Engineer: The target is a DUF7674 domain-containing protein from Bacteroidota, possibly a single domain of it: MRNQVKTASSKAIQFAEITKNLIRKGNIARAKRCLGIAEQMLKSGNAETKNAISNIYVFSVSTFMEIHKCTIANLFPPMLRKEYIAQVNASGV

The starting binder is a nanobody of 115 residues: QLQLVESGGGLVQAGGSMRLSCAASRNVDISIAGWHRQAPGKQRELVARIGDGTTYYADSVKGRFTISRDNTKNTVYLQMNSLKVEDTAVYYCAALIRGTWTTYWGQGTQVTVSS

Predicted complex (target, then binder):
Amino acid sequence: MRNQVKTASSKAIQFAEITKNLIRKGNIARAKRCLGIAEQMLKSGNAETKNAISNIYVFSVSTFMEIHKCTIANLFPPMLRKEYIAQVNASGV
Amino acid sequence: QLQLVESGGGLVQAGGSMRLSCAASRNVDISIAGWHRQAPGKQRELVARIGDGTTYYADSVKGRFTISRDNTKNTVYLQMNSLKVEDTAVYYCAALIRGTWTTYWGQGTQVTVSS
Repeated sequence: MRNQVKTASSKAIQFAEITKNLIRKGNIARAKRCLGIAEQMLKSGNAETKNAISNIYVFSVSTFMEIHKCTIANLFPPMLRKEYIAQVNASGV
Repeated sequence: QLQLVESGGGLVQAGGSMRLSCAASRNVDISIAGWHRQAPGKQRELVARIGDGTTYYADSVKGRFTISRDNTKNTVYLQMNSLKVEDTAVYYCAALIRGTWTTYWGQGTQVTVSS
């Protein structure tokens, strides 16, 4: 399988890497803009897009933030933050 | 460059057990890792996640699946017990390596549970 654009998944992988690189470089304003775009995609995207943001983008960016001790509460808009909280709830109760 | 390679997938009967492995291609310190799955026609879902001192399991697998990490082998595992037909999916591992900025994703391994 050579080329392709595995559209939503591969785009979400790349978008997460872009967002993380902006955070790493201290460009928080542009990083917040990226997070806002992801928020809108989770809010109003089609099912494939919502899934990619939820399972790829949020997973990738939030785990990066945990390791590098970035404040998720200050950076994540509400729907991304809600998705993150769901992913880290170990009890499920 | 660094690659994650899943192994251990295949065919198993319902009620059976299977262990998936996700090995990094070089000596690294895996900080946070996760297993995701996608069944045909379904959305990808996070199945399990292991971080520093925390674990997460999706409700559909809680009590049956266990994620673990062995940094001496640069490997993340998913032990799957009491398998059900609905666990049939491609399973993908993901990991963030301590000291890096990139999340690495495996290409996936097929798990098929037959009744």

What is the site like?

Analyst: It is mostly helical. The target offers hydrophobic side chains such as F59, F64, I67 and V88 among polar and charged ones such as E17, K20, N55, S60 and E66, with A90 and S91 in a loop. All structures here are models, and each binding outcome is a prediction from evaluating them, not a measurement. Numbering is sequential along each chain and follows no antibody scheme. Each round is compared with the reference, the best design so far.

Engineer: What does L96Y do in the binder's CDR3 loop?

Analyst: Predicted binding is essentially unchanged. Tyrosine adds an aromatic ring and a hydroxyl, but neither the start nor this variant is placed reliably on the target, so there are no contacts to compare. The start remains the reference.

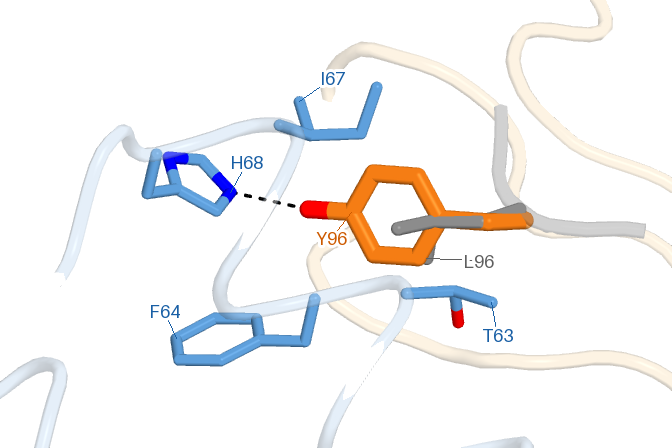
L96Y is shown with target T63, F64, I67 and H68, with the old side chain gray, the new one orange and target residues blue. These views use one predicted model apiece and draw its polar contacts as dashes; only those that persist from model to model count as bonds in the text.

Engineer: And A94V, also in CDR3?

Analyst: That is neither a predicted gain nor a loss. Valine is bulkier and branched, but the binding position stays uncertain with either residue, and alanine is kept.

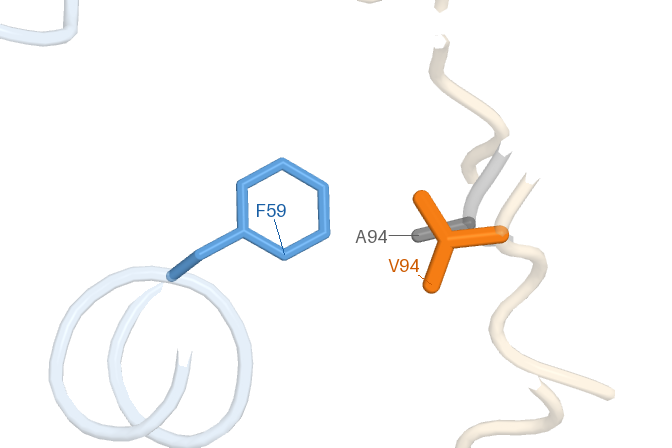
A94V is shown with target F59.

Engineer: What about T102H, further along that loop?

Analyst: It comes out about level with the reference. The modelled histidine hydrogen-bonds to target E17, whereas the threonine has no dependable placement. A plausible bond alone need not improve a design, and the mutation is not carried forward.

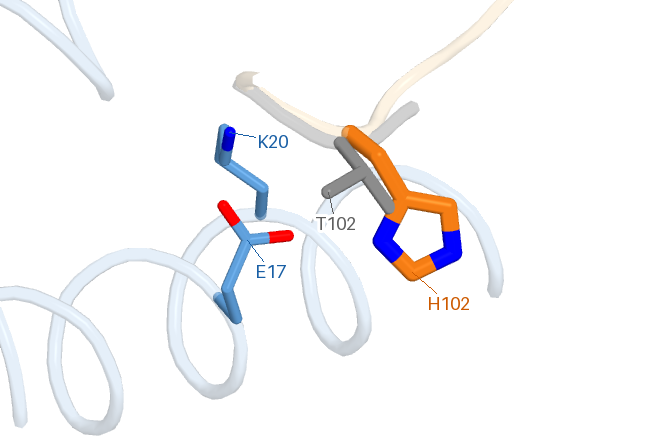
T102H is shown with target E17 and K20.

Engineer: How does G34Y in CDR1 fare?

Analyst: It is a poorer predicted binder. A large ring replaces a residue with no side chain, which could cause crowding, but neither complex is certain enough for contacts to explain the result.

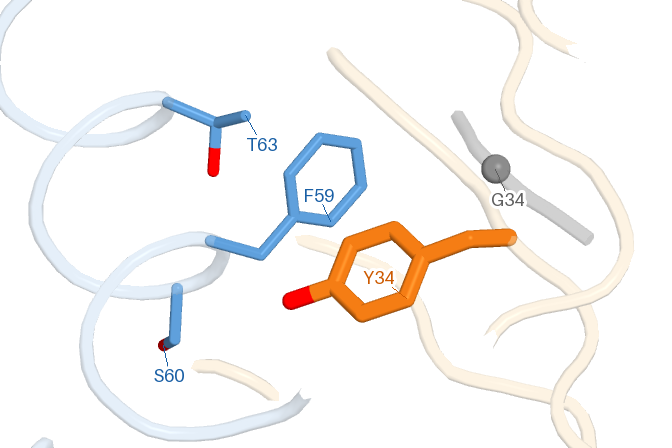
G34Y is shown with target F59, S60 and T63.

Engineer: What follows from R49D in CDR2?

Analyst: A predicted loss, so the start is still the reference. A long positive side chain becomes short and negative. With no trustworthy arrangement before or after, the effects of charge and reach cannot be separated.

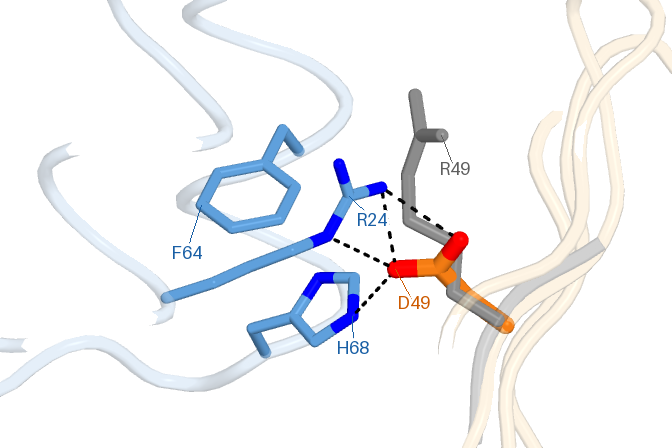
R49D is shown with target R24, F64 and H68, with the old binder laid onto the new pose.

Engineer: And I32F in CDR1?

Analyst: This is a better predicted binder and becomes the reference. The nanobody now takes a defined position, with F32 against target T63, E66 and I67. The broad ring probably covers this stretch of helix better than isoleucine can, meeting I67 and the carbon-rich parts of its polar neighbours.

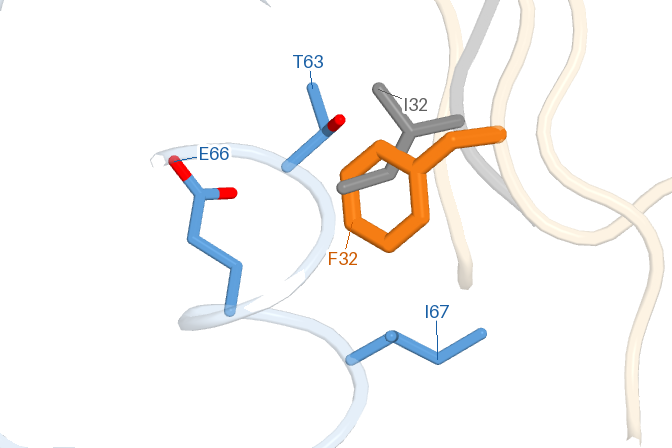
I32F is shown with target T63, E66 and I67.

Engineer: With F32 in place, what does T102K do in CDR3?

Analyst: It brings a predicted gain, making I32F+T102K the reference. Lysine rests against target E17, as threonine does. Elsewhere, binder R49 picks up target T63, and binder W101 meets target I67 while binder L96 leaves it. A positive charge near the glutamate may help, though no salt bridge is modelled. That would fit the lack of benefit from the mostly neutral histidine, but that variant also lacks F32.

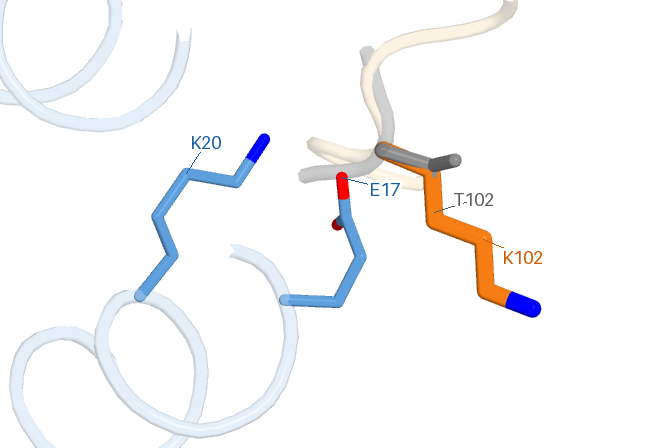
T102K is shown with target E17 and K20.

Engineer: What happens with A58Y in CDR2?

Analyst: The result is a predicted loss. Alanine only grazes target A90, and tyrosine finds no lasting partner. Binder H36 also loses its hydrogen bond to the backbone of target N55, while binder R49 and Y56 come away from target T63 and V88, respectively. The extra bulk seems to shift the wider interface.

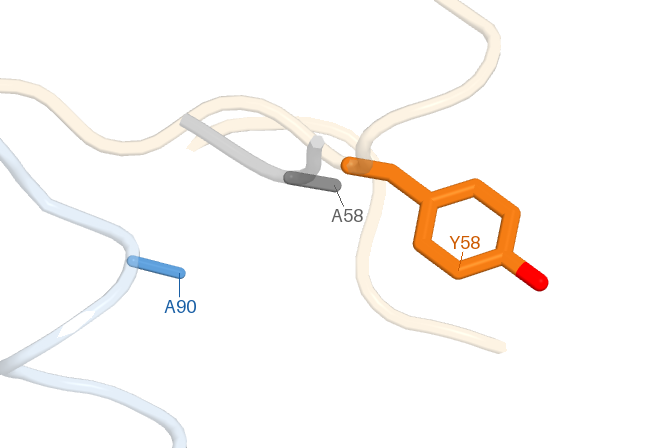
A58Y is shown with target A90.

Engineer: How does G34Y do on the present reference?

Analyst: It is a far poorer predicted binder. Glycine lies just within reach of target F59, and with tyrosine the nanobody no longer has a reliable placement. Losses on both backgrounds suggest there is little room for a ring here.

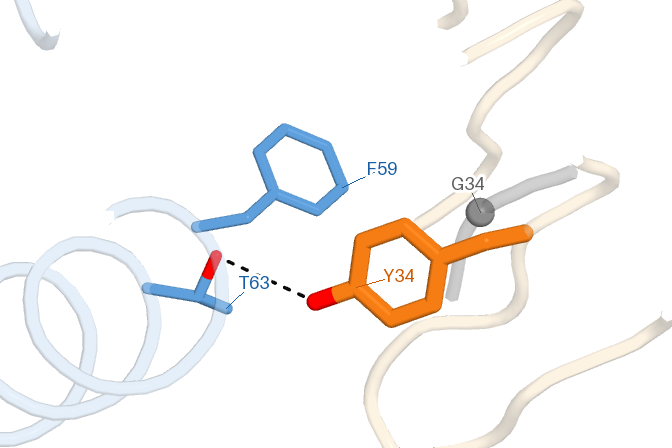
G34Y is shown with target F59 and T63.

Engineer: What about T103S in CDR3?

Analyst: That gives a large predicted loss. T103 hydrogen-bonds to target K20 and S60, sits against S60, and uses its backbone to bond to target E17. With serine, the whole arrangement becomes uncertain. Serine keeps the hydroxyl, so threonine's methyl group probably matters, by filling space or holding that hydroxyl in position.

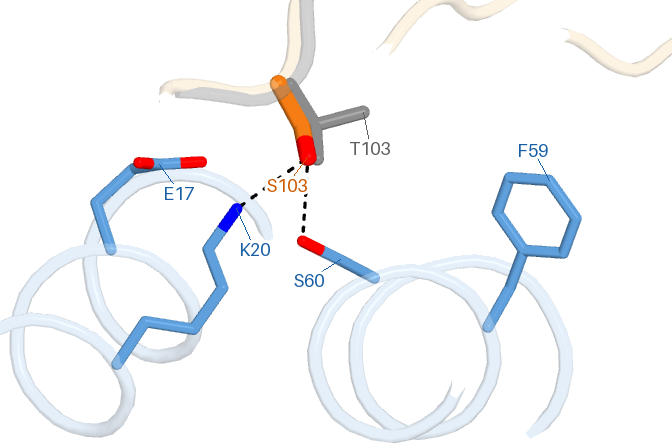
T103S is shown with target E17, K20, F59 and S60.

Engineer: And D52V in CDR2?

Analyst: The variant is a poorer predicted binder. Aspartate brushes target I67, but valine makes no consistent contact despite being hydrophobic. Packing is also lost between binder R49 and target T63, and between binder T103 and target S60. Aspartate may support a loop shape that valine does not.

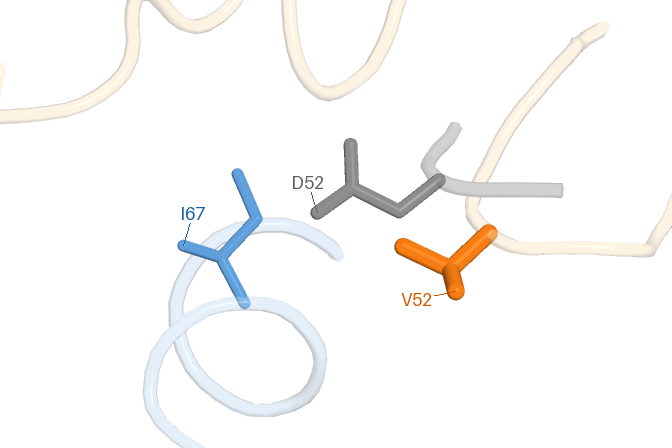
D52V is shown with target I67.

Engineer: Back in CDR3, what does T103L give?

Analyst: A large predicted loss. Leucine has no hydroxyl for the bonds to target K20 and S60, and the complex loses its defined geometry. Taken with serine, this suggests the position needs threonine's combination of a hydroxyl and a compact, branched shape.

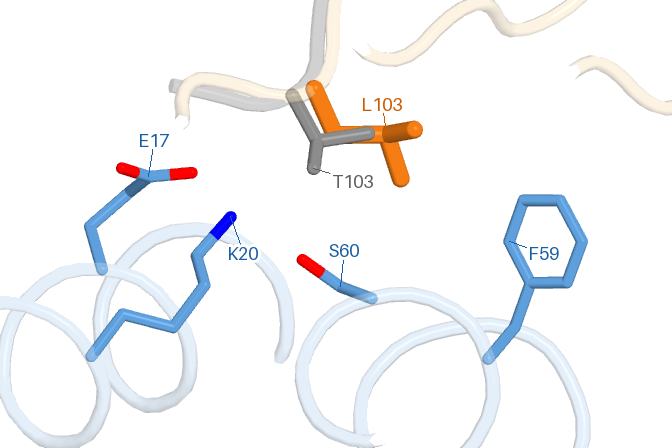
T103L is shown with target E17, K20, F59 and S60.

Engineer: How does R49K in CDR2 compare?

Analyst: It makes a much poorer predicted binder. Arginine forms a salt bridge with target E66 and lies along target F59 and T63, whereas the lysine variant cannot be placed with confidence. Both lysine and aspartate fall short here, so charge alone seems insufficient. Arginine's reach and flat guanidinium group probably count too.

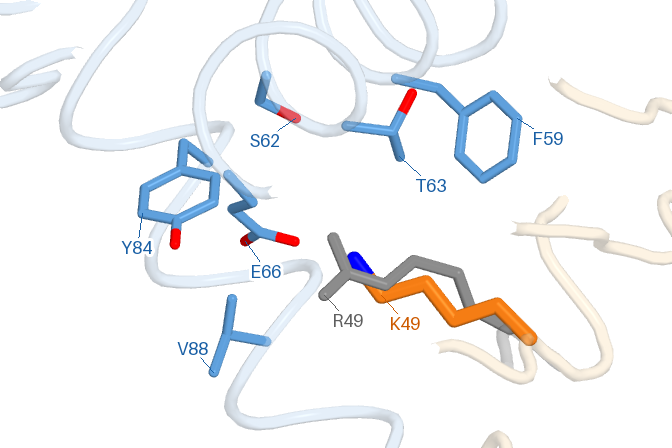
R49K is shown with target F59, S62, T63, E66, Y84 and V88.

Engineer: What about L96F in CDR3?

Analyst: The predicted loss is large, and I32F+T102K remains the reference. Leucine nestles against target T63 and F64, while phenylalanine leaves the binding position unresolved. A rigid ring may fit this space badly. The neutral result for L96Y is compatible with that, since the start has no settled interface to disrupt.

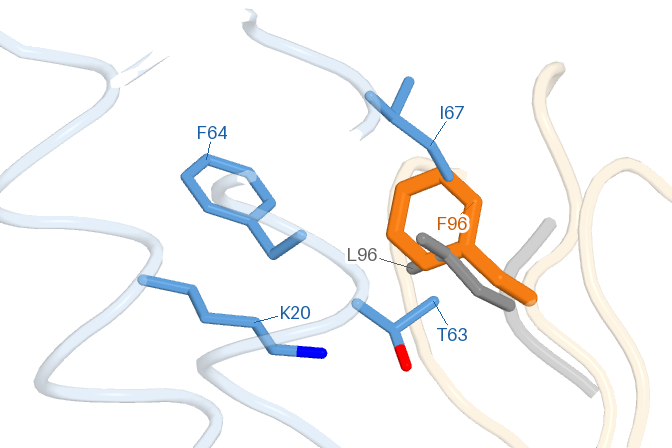
L96F is shown with target K20, T63, F64 and I67.

Engineer: And Y56N in CDR2?

Analyst: It is a far better predicted binder and becomes the reference. Tyrosine leans on target V88, and asparagine keeps that contact while adding a hydrogen bond to the V88 backbone. Binder R44 and D52 gain packing against target N55 and I67, respectively. Meanwhile, binder R49 gives up target F59 and T63, and binder L96 also leaves T63. The shorter amide plausibly lets the nanobody settle differently, so the gain may reflect both the new bond and that shift.

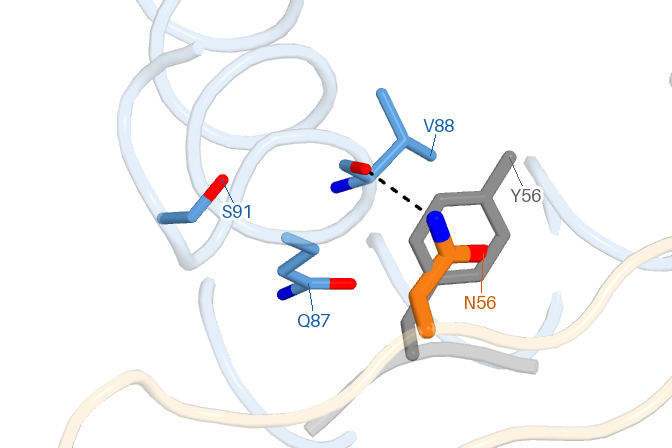
Y56N is shown with target Q87, V88 and S91.

Engineer: What does G51R do in the same loop?

Analyst: It causes a large predicted loss. Glycine has no persistent target contact, while arginine lies against target E66, forms a salt bridge with it and hydrogen-bonds to its backbone. Binder L96 also gains target I67. However, binder D52 and W101 lose I67, and binder T103 loses its packing against target S60. The attractive local contacts apparently cost more elsewhere, and the loop may also need glycine's flexibility.

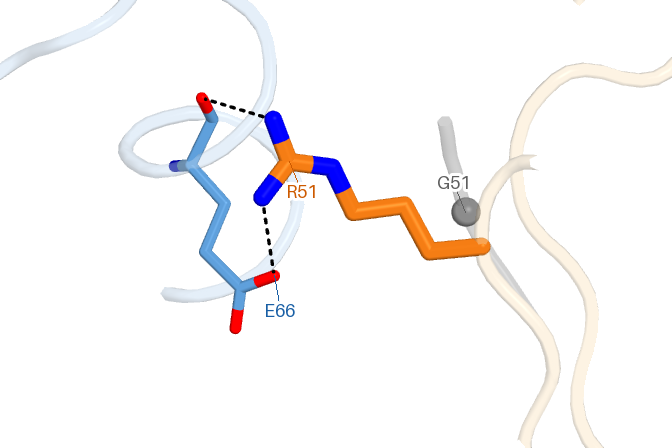
G51R is shown with target E66.

Engineer: Which design is best overall?

Analyst: I32F+Y56N+T102K, a far better predicted binder than the start, with a confidently modelled interface: QLQLVESGGGLVQAGGSMRLSCAASRNVDISFAGWHRQAPGKQRELVARIGDGTTNYADSVKGRFTISRDNTKNTVYLQMNSLKVEDTAVYYCAALIRGTWKTYWGQGTQVTVSS

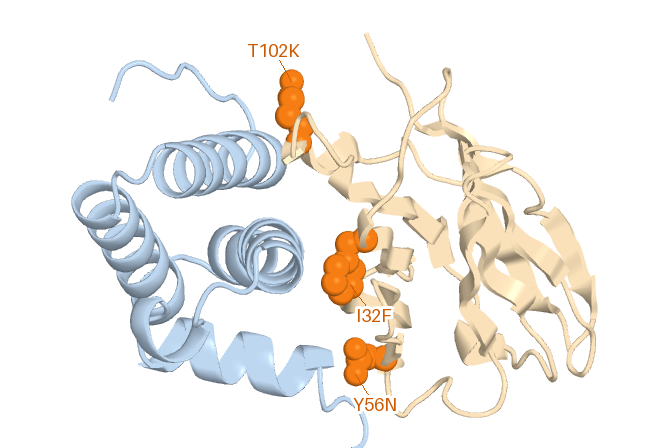
The whole final complex is shown with the target pale blue, the binder pale orange and the side chains changed by I32F+Y56N+T102K as orange spheres.

Engineer: So what does this target want from a binder?

Analyst: The predictions favor close hydrophobic cover of its helices. An aromatic F32 covers target T63, E66 and I67, and an aliphatic L96 meets target F64. Binder W101 spans target R24, F64, I67 and H68, while the framework's H36, L46 and W105 gather around target F59. The roles of W101 and those framework residues rest on modelled contacts alone, since no round varies them.

Around that cover, they favor polar side chains of particular shapes: threonine at 103 for target K20 and S60, arginine at 49 for target E66, asparagine at 56 for the backbone of target V88, and lysine at 102 beside target E17.

They also favor keeping binder positions 34, 51 and 58 small, retaining aspartate over valine at 52, and avoiding a ring at 96. Even conservative swaps such as T103S and R49K carry large predicted losses, and a new salt bridge is best avoided when it displaces packing elsewhere.